The target is the chemotaxis protein CheW from Opitutae.

Target sequence: MSSQISQSGDTDSSPSIAGKFLTFLLGSESYGIEVPSIREIIRMQQITPVPKMPEHVRGVINLRGKVIPVIDLRIKLDLPSAEATDKTCVIVLDIKSESNESALLGIVVDAVEEVLNIESDQIEPSPTHLWRKLR

Starting nanobody, numbered sequentially along the chain: EVQLVESGGGLVQPGGSLRLSCTASGMSFFILSMGWYRQAPGNQRELAATINGAGKKYYADSVKGRFTISRDKNTVYLQMNSLKPEDTAVYYCHLNPILGGGDVEDYWGQGTQVTVSS

Computed backbone of the complex, before any changes:
Amino acid sequence: MSSQISQSGDTDSSPSIAGKFLTFLLGSESYGIEVPSIREIIRMQQITPVPKMPEHVRGVINLRGKVIPVIDLRIKLDLPSAEATDKTCVIVLDIKSESNESALLGIVVDAVEEVLNIESDQIEPSPTHLWRKLR
Amino acid sequence: EVQLVESGGGLVQPGGSLRLSCTASGMSFFILSMGWYRQAPGNQRELAATINGAGKKYYADSVKGRFTISRDKNTVYLQMNSLKPEDTAVYYCHLNPILGGGDVEDYWGQGTQVTVSS
């Protein structure tokens, strides 16, 4: 499981198939994230604010005893703000650091769509981001 | 553990209507998409309609304008109008959940027979 996640961030060298992606919305734009990076998806819930954090850090949530930081991807990407709806979700990601430690991170998105096999020409190149804008 | 309860099939004359429903229960996971596939005798199972987590709908060309998919939480509906003999098939409820650990699975109902015949 963890070895598959460690390889998910380098899709630029595969010209025919980029992989399986969960697609999601930020406003009217679609983005994708590789399925192996996803731990789970949960409905929007009350987030506990944490002082002295960057603006895009909404706070933390408690997921079955684990304290997980949650970021607002709209703010991180400098997109217009929006109110939560009944489609607003938190995607919980399993991220490996350079120190080989695994950490959980929640991202708030406007809606989740579906899982698709995405070809390399359907995504913008982004070697430094887990999420990618779709054409 | 996951149970899909389908209903609404039956025998109908050409030009008639049927409404299929499918309710998913027994879940500890998030359902991304739900939809309907159909299989006529001697054919492969084919998509009829699907609706994703954002509410976007997709229809096979053969049913566009006649079928309407909708979703309310864990229940998906297929309103089938202007039915033709070519719509005769077993209709299968389908859902795509994401399980814990990021596994994506296909879940299928038992199927419900739709027969369009004079």
């Amino acid at each position: 499981m963890s070895s598959q996640i460690s390889q998910s961030g380098d899709t630029d060298s595969s010209p025919s198939i980029a992989g399986k992606f969960l697609t999601f919305l930020l406003g009217s734009e679609s983005y994708g994230i590789e399925v192996p990076s996803i731990r789970e998806i949960i409905r929007m819930q009350q987030i506990t604010p944490v002082p002295k954090m960057p603006e895009h850090v909404r706070g933390v949530i408690n997921l079955r005893g684990k304290v997980i930081p949650v970021i607002d991807l709209r703010i991180k990407l400098d997109l217009p703000s929006a109110e939560a709806t009944d489609k607003t979700c938190v995607i919980v990601l399993d991220i490996k650091s350079e120190s080989n430690e695994s950490a959980l991170l929640g991202i708030v998105v406007d809606a989740v769509e579906e899982v698709l096999n995405i070809e390399s020409d359907q995504i913008e190149p982004s070697p430094t981001h887990l999420w990618r804008k779709l054409r | 553990e996951v149970q899909l309860v389908e209903s609404g099939g039956g025998l109908v004359q050409p030009g008639g209507s049927l409404r299929l429903s499918c309710t998913a229960s027994g879940m500890s996971f998030f359902i991304l998409s739900m939809g309907w596939y159909r299989q006529a005798p001697g054919n492969q199972r084919e998509l009829a309609a699907t609706i994703n987590g954002a509410g976007k709908k997709y229809y096979a060309d053969s049913v566009k304008g006649r079928f309407t998919i909708s979703r309310d939480k864990n229940t998906v509906y297929l309103q089938m109008n202007s039915l033709k003999p070519e719509d005769t098939a077993v209709y299968y409820c389908h859902l795509n959940p994401i399980l814990g650990g990021g596994d994506v699975e296909d879940y299928w109902g038992q199927g419900t027979q739709v027969t369009v015949s004079s």

All structures and effects described here come from a structure prediction model rather than measurement, so real binding may differ.

## Mutant 1: G100S

G100S puts a small polar side chain on the binder's Gly100, a CDR3 residue that only grazes the target's Arg39. The change is expected to help, and this mutant becomes the parent. Ser100 lightly touches the target's Glu40 as well as Arg39. A hydroxyl plausibly suits these charged neighbours, though such faint contacts hardly explain the gain.

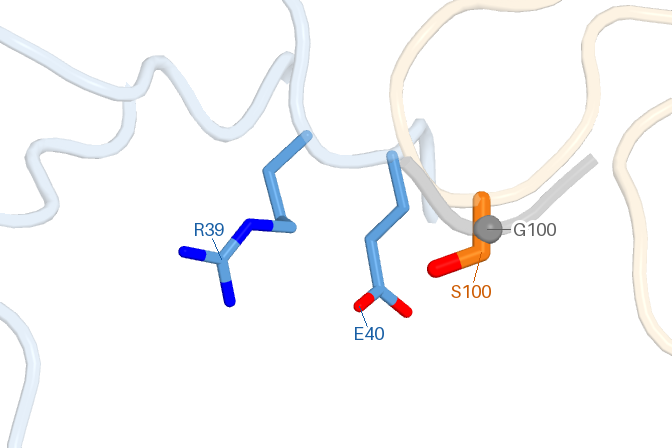
G100S beside the target's Arg39 and Glu40, with the old residue in gray, the new one in orange and target residues in blue. Each close-up shows one of several predicted models, with close polar atoms joined by dashes; some don't hold up in repeat predictions, and the text doesn't count them.

## Mutant 2: L99W

Next door in CDR3, L99W enlarges a leucine that just brushes the target's Arg39. It is expected to make little difference, so the parent stays. Tryptophan makes the same glancing contact, suggesting that its ring finds little target surface to cover.

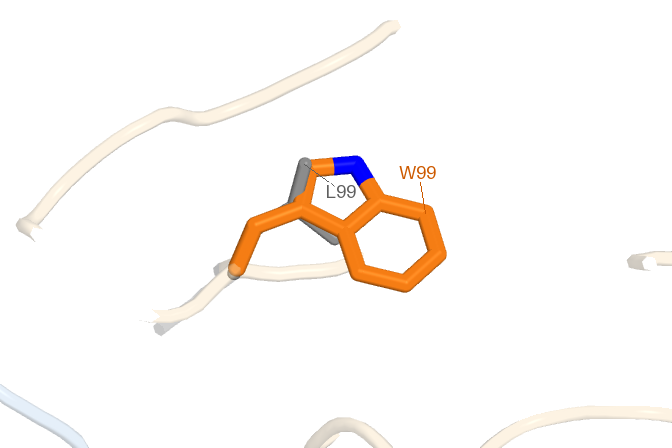
L99W, with no target residue near enough to draw.

## Mutant 3: G102M

G102M places a long, flexible side chain on CDR3's Gly102, whose backbone hydrogen-bonds to that of the target's Ile38. This is expected to hurt badly. Met102 finds no stable partner, and the binder's Ile98 and Val104 lose their packing against the target's Ile38 and Val35, respectively. The loop may depend on a backbone shape that glycine adopts most easily.

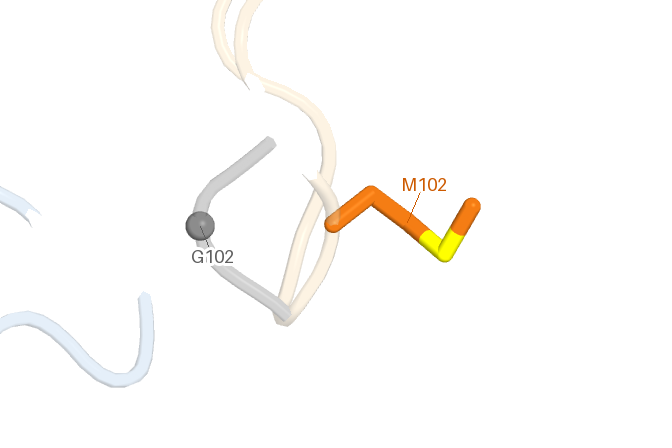
G102M, with the old binder overlaid on the new pose and no target residue close enough to show.

## Mutant 4: N52G

In CDR2, Asn52 rests against the target's Glu113 and Glu114, and N52G removes its side chain. The change is expected to hurt severely. The nanobody can no longer be placed on CheW with confidence, which suggests that the asparagine helps seat CDR2 against this strand.

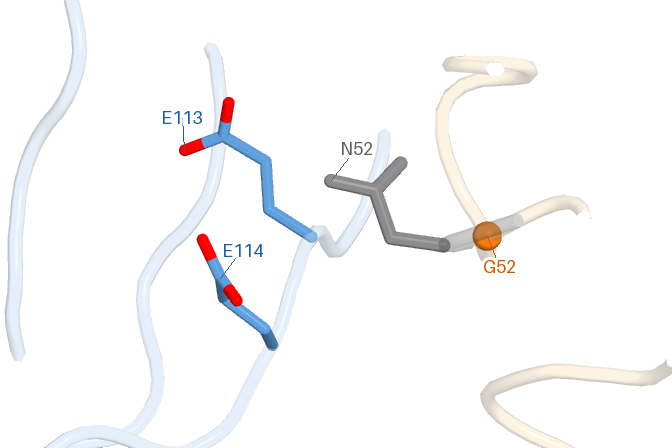
N52G beside the target's Glu113 and Glu114.

## Mutant 5: N52K

N52K puts a positive charge where the binder's Asn52 meets those same two glutamates. It too is expected to hurt a great deal. Lys52 does form a salt bridge with the target's Glu114, but the binder's Gly53 loses its backbone hydrogen bond to Glu113, and CDR1's Leu32 comes away from the target's Val112 and Glu114. Accommodating the longer side chain probably costs more in local fit than the charge pair returns.

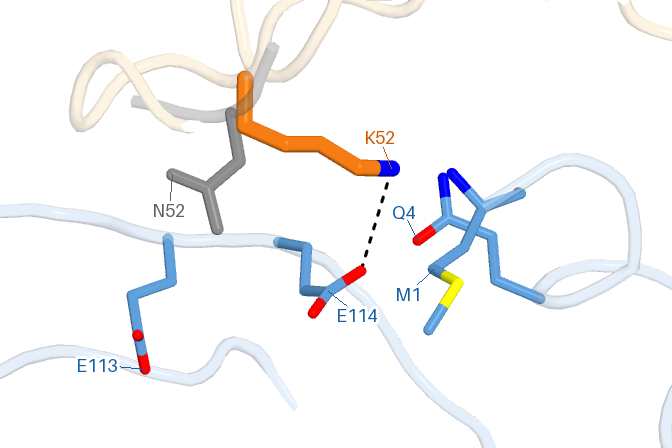
N52K with the target's Met1, Gln4, Glu113 and Glu114.

## Mutant 6: A54S

A54S adds a hydroxyl to CDR2's Ala54, which shares a backbone hydrogen bond with the target's Val112. The expected effect is about neutral, and the parent keeps alanine. Ser54 preserves that bond and both touches and hydrogen-bonds to the target's Glu113, while the binder's Val104 loses contact with the target's Val35. The gain and loss may cancel.

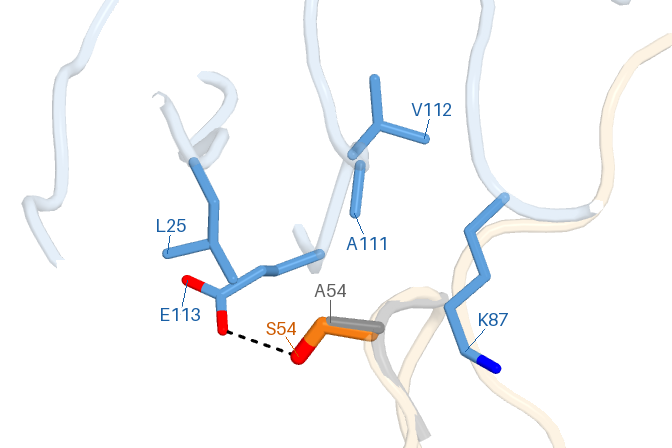
A54S among the target's Leu25, Lys87, Ala111, Val112 and Glu113.

## Mutant 7: G55K

CDR2's Gly55 only skims the target's Lys87, and G55K gives it a long, basic side chain. This is expected neither to help nor to hurt appreciably, and it is not carried forward. The two lysines now lie against each other, so repulsion between their charges may offset the added contact.

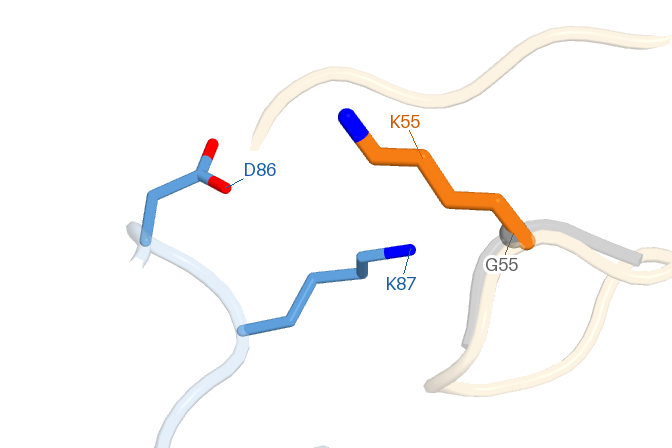
G55K near the target's Asp86 and Lys87.

## Mutant 8: A54L

A54L brings a larger hydrophobic side chain to the binder's Ala54, the backbone partner of the target's Val112. Leucine is expected to hurt greatly. No reliable arrangement of the complex emerges. Since serine is tolerated, the likely problem is bulk where the two backbones must approach closely.

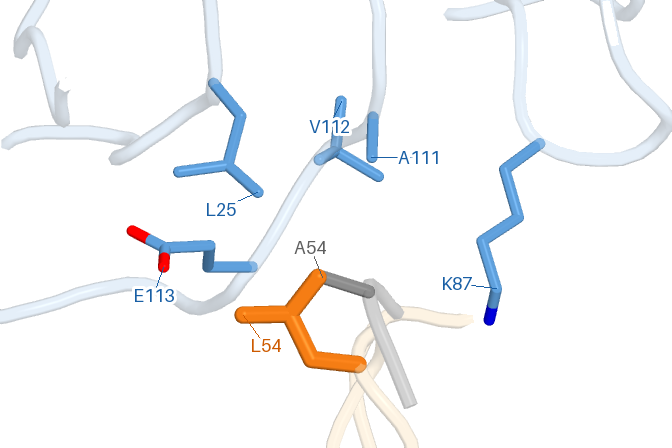
A54L with the target's Leu25, Lys87 and Ala111 through Glu113.

## Mutant 9: A54D

A54D makes the same alanine acidic, beside its hydrogen bond to the target's Val112. Again the change is expected to hurt badly, and the binder's placement becomes uncertain. Aspartate is larger than alanine or serine and would bring negative charge close to the target's Glu113, so both crowding and repulsion may contribute.

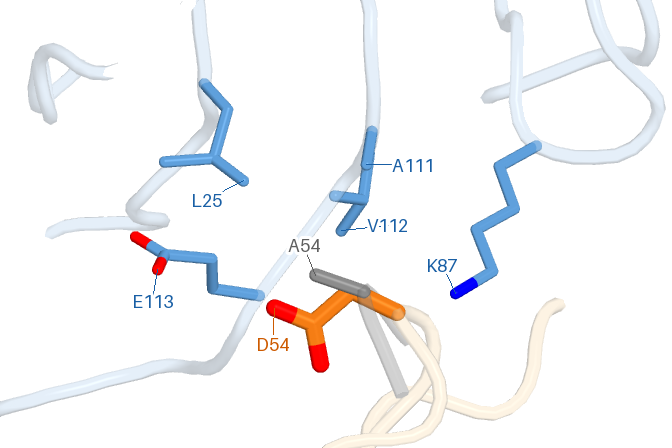
A54D with the target's Leu25, Lys87 and Ala111 through Glu113.

## Mutant 10: G102V

Back in CDR3, G102V puts a branched side chain on the glycine that bonds to the backbone of the target's Ile38. Valine is expected to hurt. The hydrogen bond gives way to a faint touch on the target's Arg39, and the binder's Val104 leaves the target's Val35. Valine's restricted backbone fits the idea that this position needs glycine's freedom.

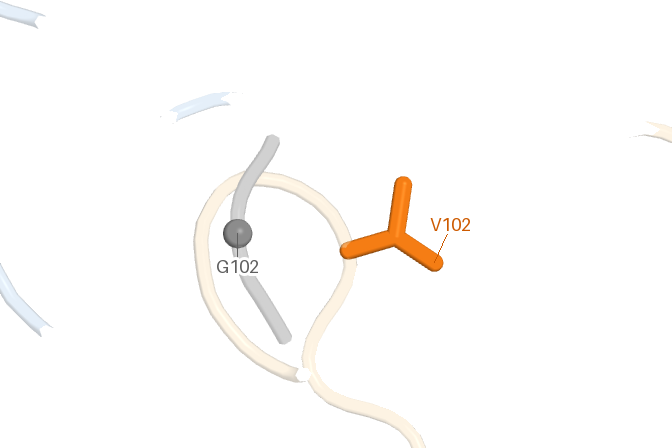
G102V, with the old binder overlaid on the new pose and no target residue within drawing range.

## Mutant 11: G102E

G102E replaces the same glycine, paired with the target's Ile38, with an acidic residue. This change is also expected to hurt. Glu102 merely grazes the target's Val35 and forms no salt bridge with nearby Arg39. The binder also loses Gly101's backbone bond to Arg39 and Val104's packing on Val35, so the disturbance seems to spread along the loop.

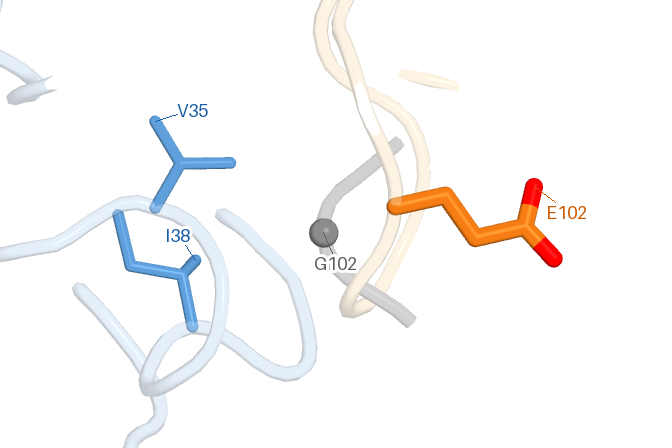
G102E near the target's Val35 and Ile38.

## Mutant 12: G53A

G53A adds a methyl group to CDR2's Gly53, which hydrogen-bonds backbone to backbone with the target's Glu113. The change is expected to help, and it joins G100S in the parent. Ala53 keeps the bond and now sits against the target's Val112. The binder's Ala54 and Tyr58 gain packing on the target's Glu113 and Glu114, respectively, and Ser100 gains a hydrogen bond to the target's Glu40.

In exchange, the binder's Leu32 releases Val112 and Glu114, and its Val104 releases Val35. The methyl probably fills a small gap, with the rest of the interface settling around it.

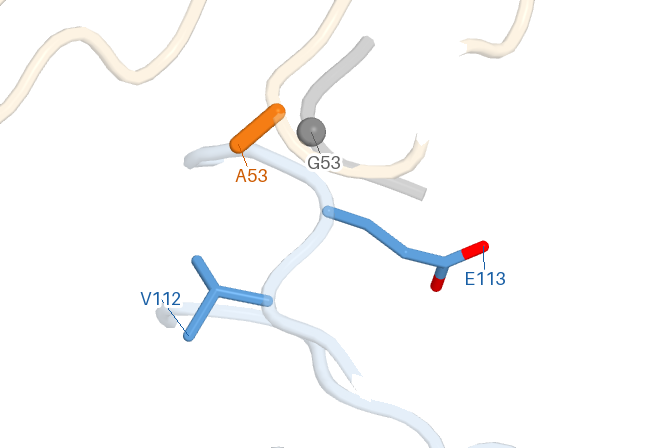
G53A beside the target's Val112 and Glu113.

## Mutant 13: A53M

A53M lengthens the binder's new Ala53, which touches the target's Val112 and bonds to the backbone of Glu113. Methionine is expected to hurt severely. There is no longer a dependable pose to inspect, but the simplest reading is that the space takes a methyl and cannot hold a long side chain.

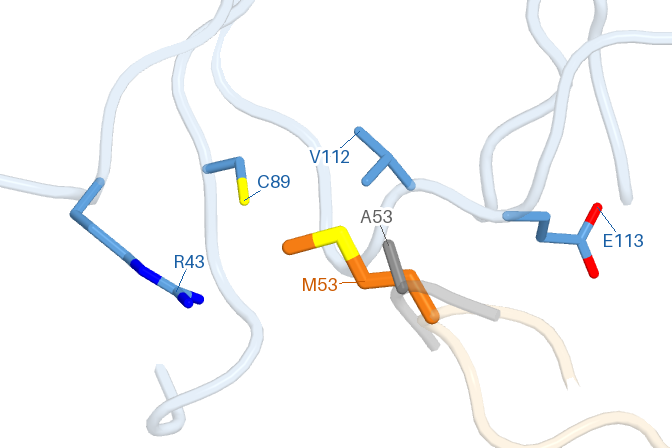
A53M among the target's Arg43, Cys89, Val112 and Glu113.

## Mutant 14: G102W

In the current parent, the backbone of CDR3's Gly102 bonds to that of the target's Arg39, and G102W installs a large aromatic ring there. This is expected to hurt greatly. The binder's position becomes unreliable, perhaps because the ring adds crowding to the loss of backbone freedom.

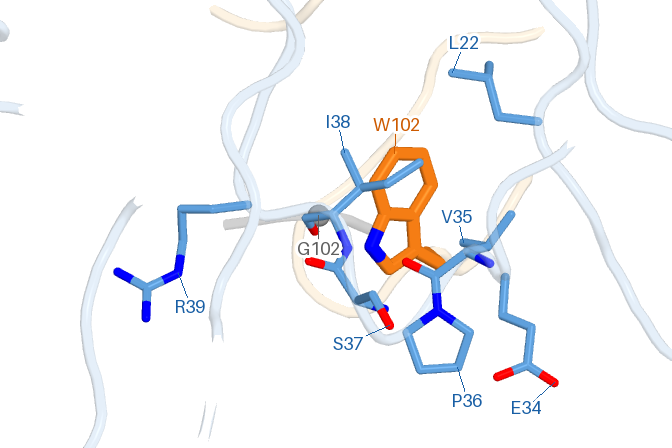
G102W overlaid on the parent's pose, with the target's Leu22 and Glu34 through Arg39.

## Mutant 15: G102S

G102S gives that glycine, still paired with the target's Arg39, a small polar side chain. Even serine is expected to hurt badly. Ser102 only brushes the target's Val35, and the hydrogen bonds from the binder's Ser100 and Gly101 to Glu40 and Arg39 disappear, although its Leu32 regains the target's Glu114. Small and large replacements both do poorly, which points to backbone geometry more than size.

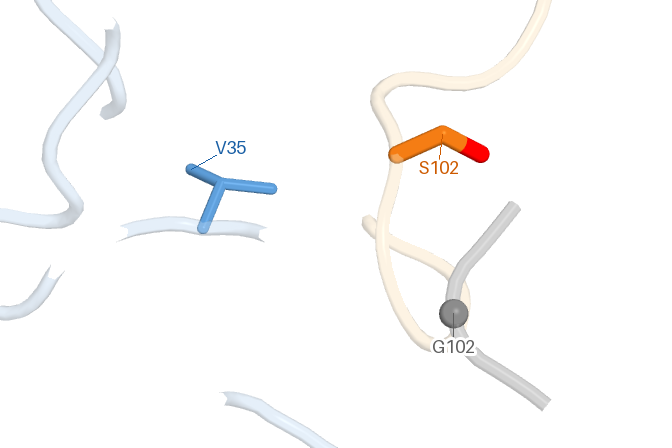
G102S near the target's Val35, with the old binder overlaid on the new pose.

## What CheW wants from a binder

The best design is G100S+G53A, and together these changes are expected to help greatly relative to the starting nanobody.

Final sequence: EVQLVESGGGLVQPGGSLRLSCTASGMSFFILSMGWYRQAPGNQRELAATINAAGKKYYADSVKGRFTISRDKNTVYLQMNSLKPEDTAVYYCHLNPILSGGDVEDYWGQGTQVTVSS

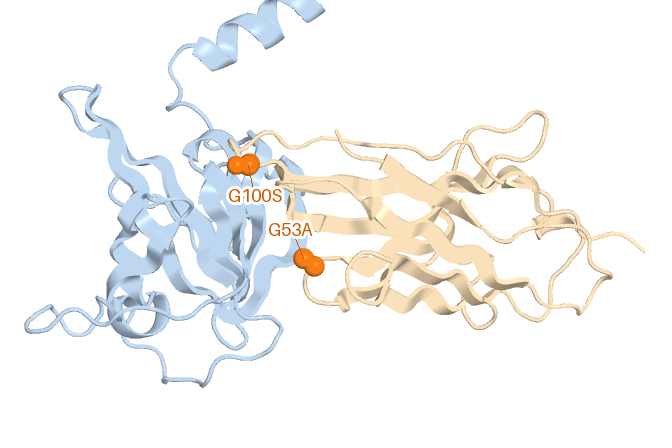
The whole final complex, with CheW in pale blue, the binder in pale orange and the side chains from G100S+G53A as orange spheres.

The predictions favor a binder that pairs its backbone with two stretches of CheW. Along the target's Val112 to Glu114, CDR2 supplies backbone bonds from Ala53 and Ala54, while Asn52 and Tyr58 hydrogen-bond to Glu114. Of the residues tried, the preference is for asparagine at 52, alanine at 53, and alanine or serine at 54.

Along the target's Ile38 to Ile41, CDR3's Gly101 and Gly102 bond to the backbone of Arg39, and the small, polar Ser100 hydrogen-bonds to the target's Glu40 and Arg64. Hydrophobic binder residues, none of them varied here, complete the interface: Phe30 meets the target's Ile41, Cys89 and Val112, Leu32 meets Leu22 and Val115, Ile98 meets Ile38 and Ile41, and Val104 meets Val115.

The predictions give no reward for tryptophan at binder position 99 or lysine at 55. They argue against replacing Gly102, adding bulk at 53 or 54, placing aspartate at 54, and trading Asn52 for glycine or lysine, even when the lysine gains a salt bridge.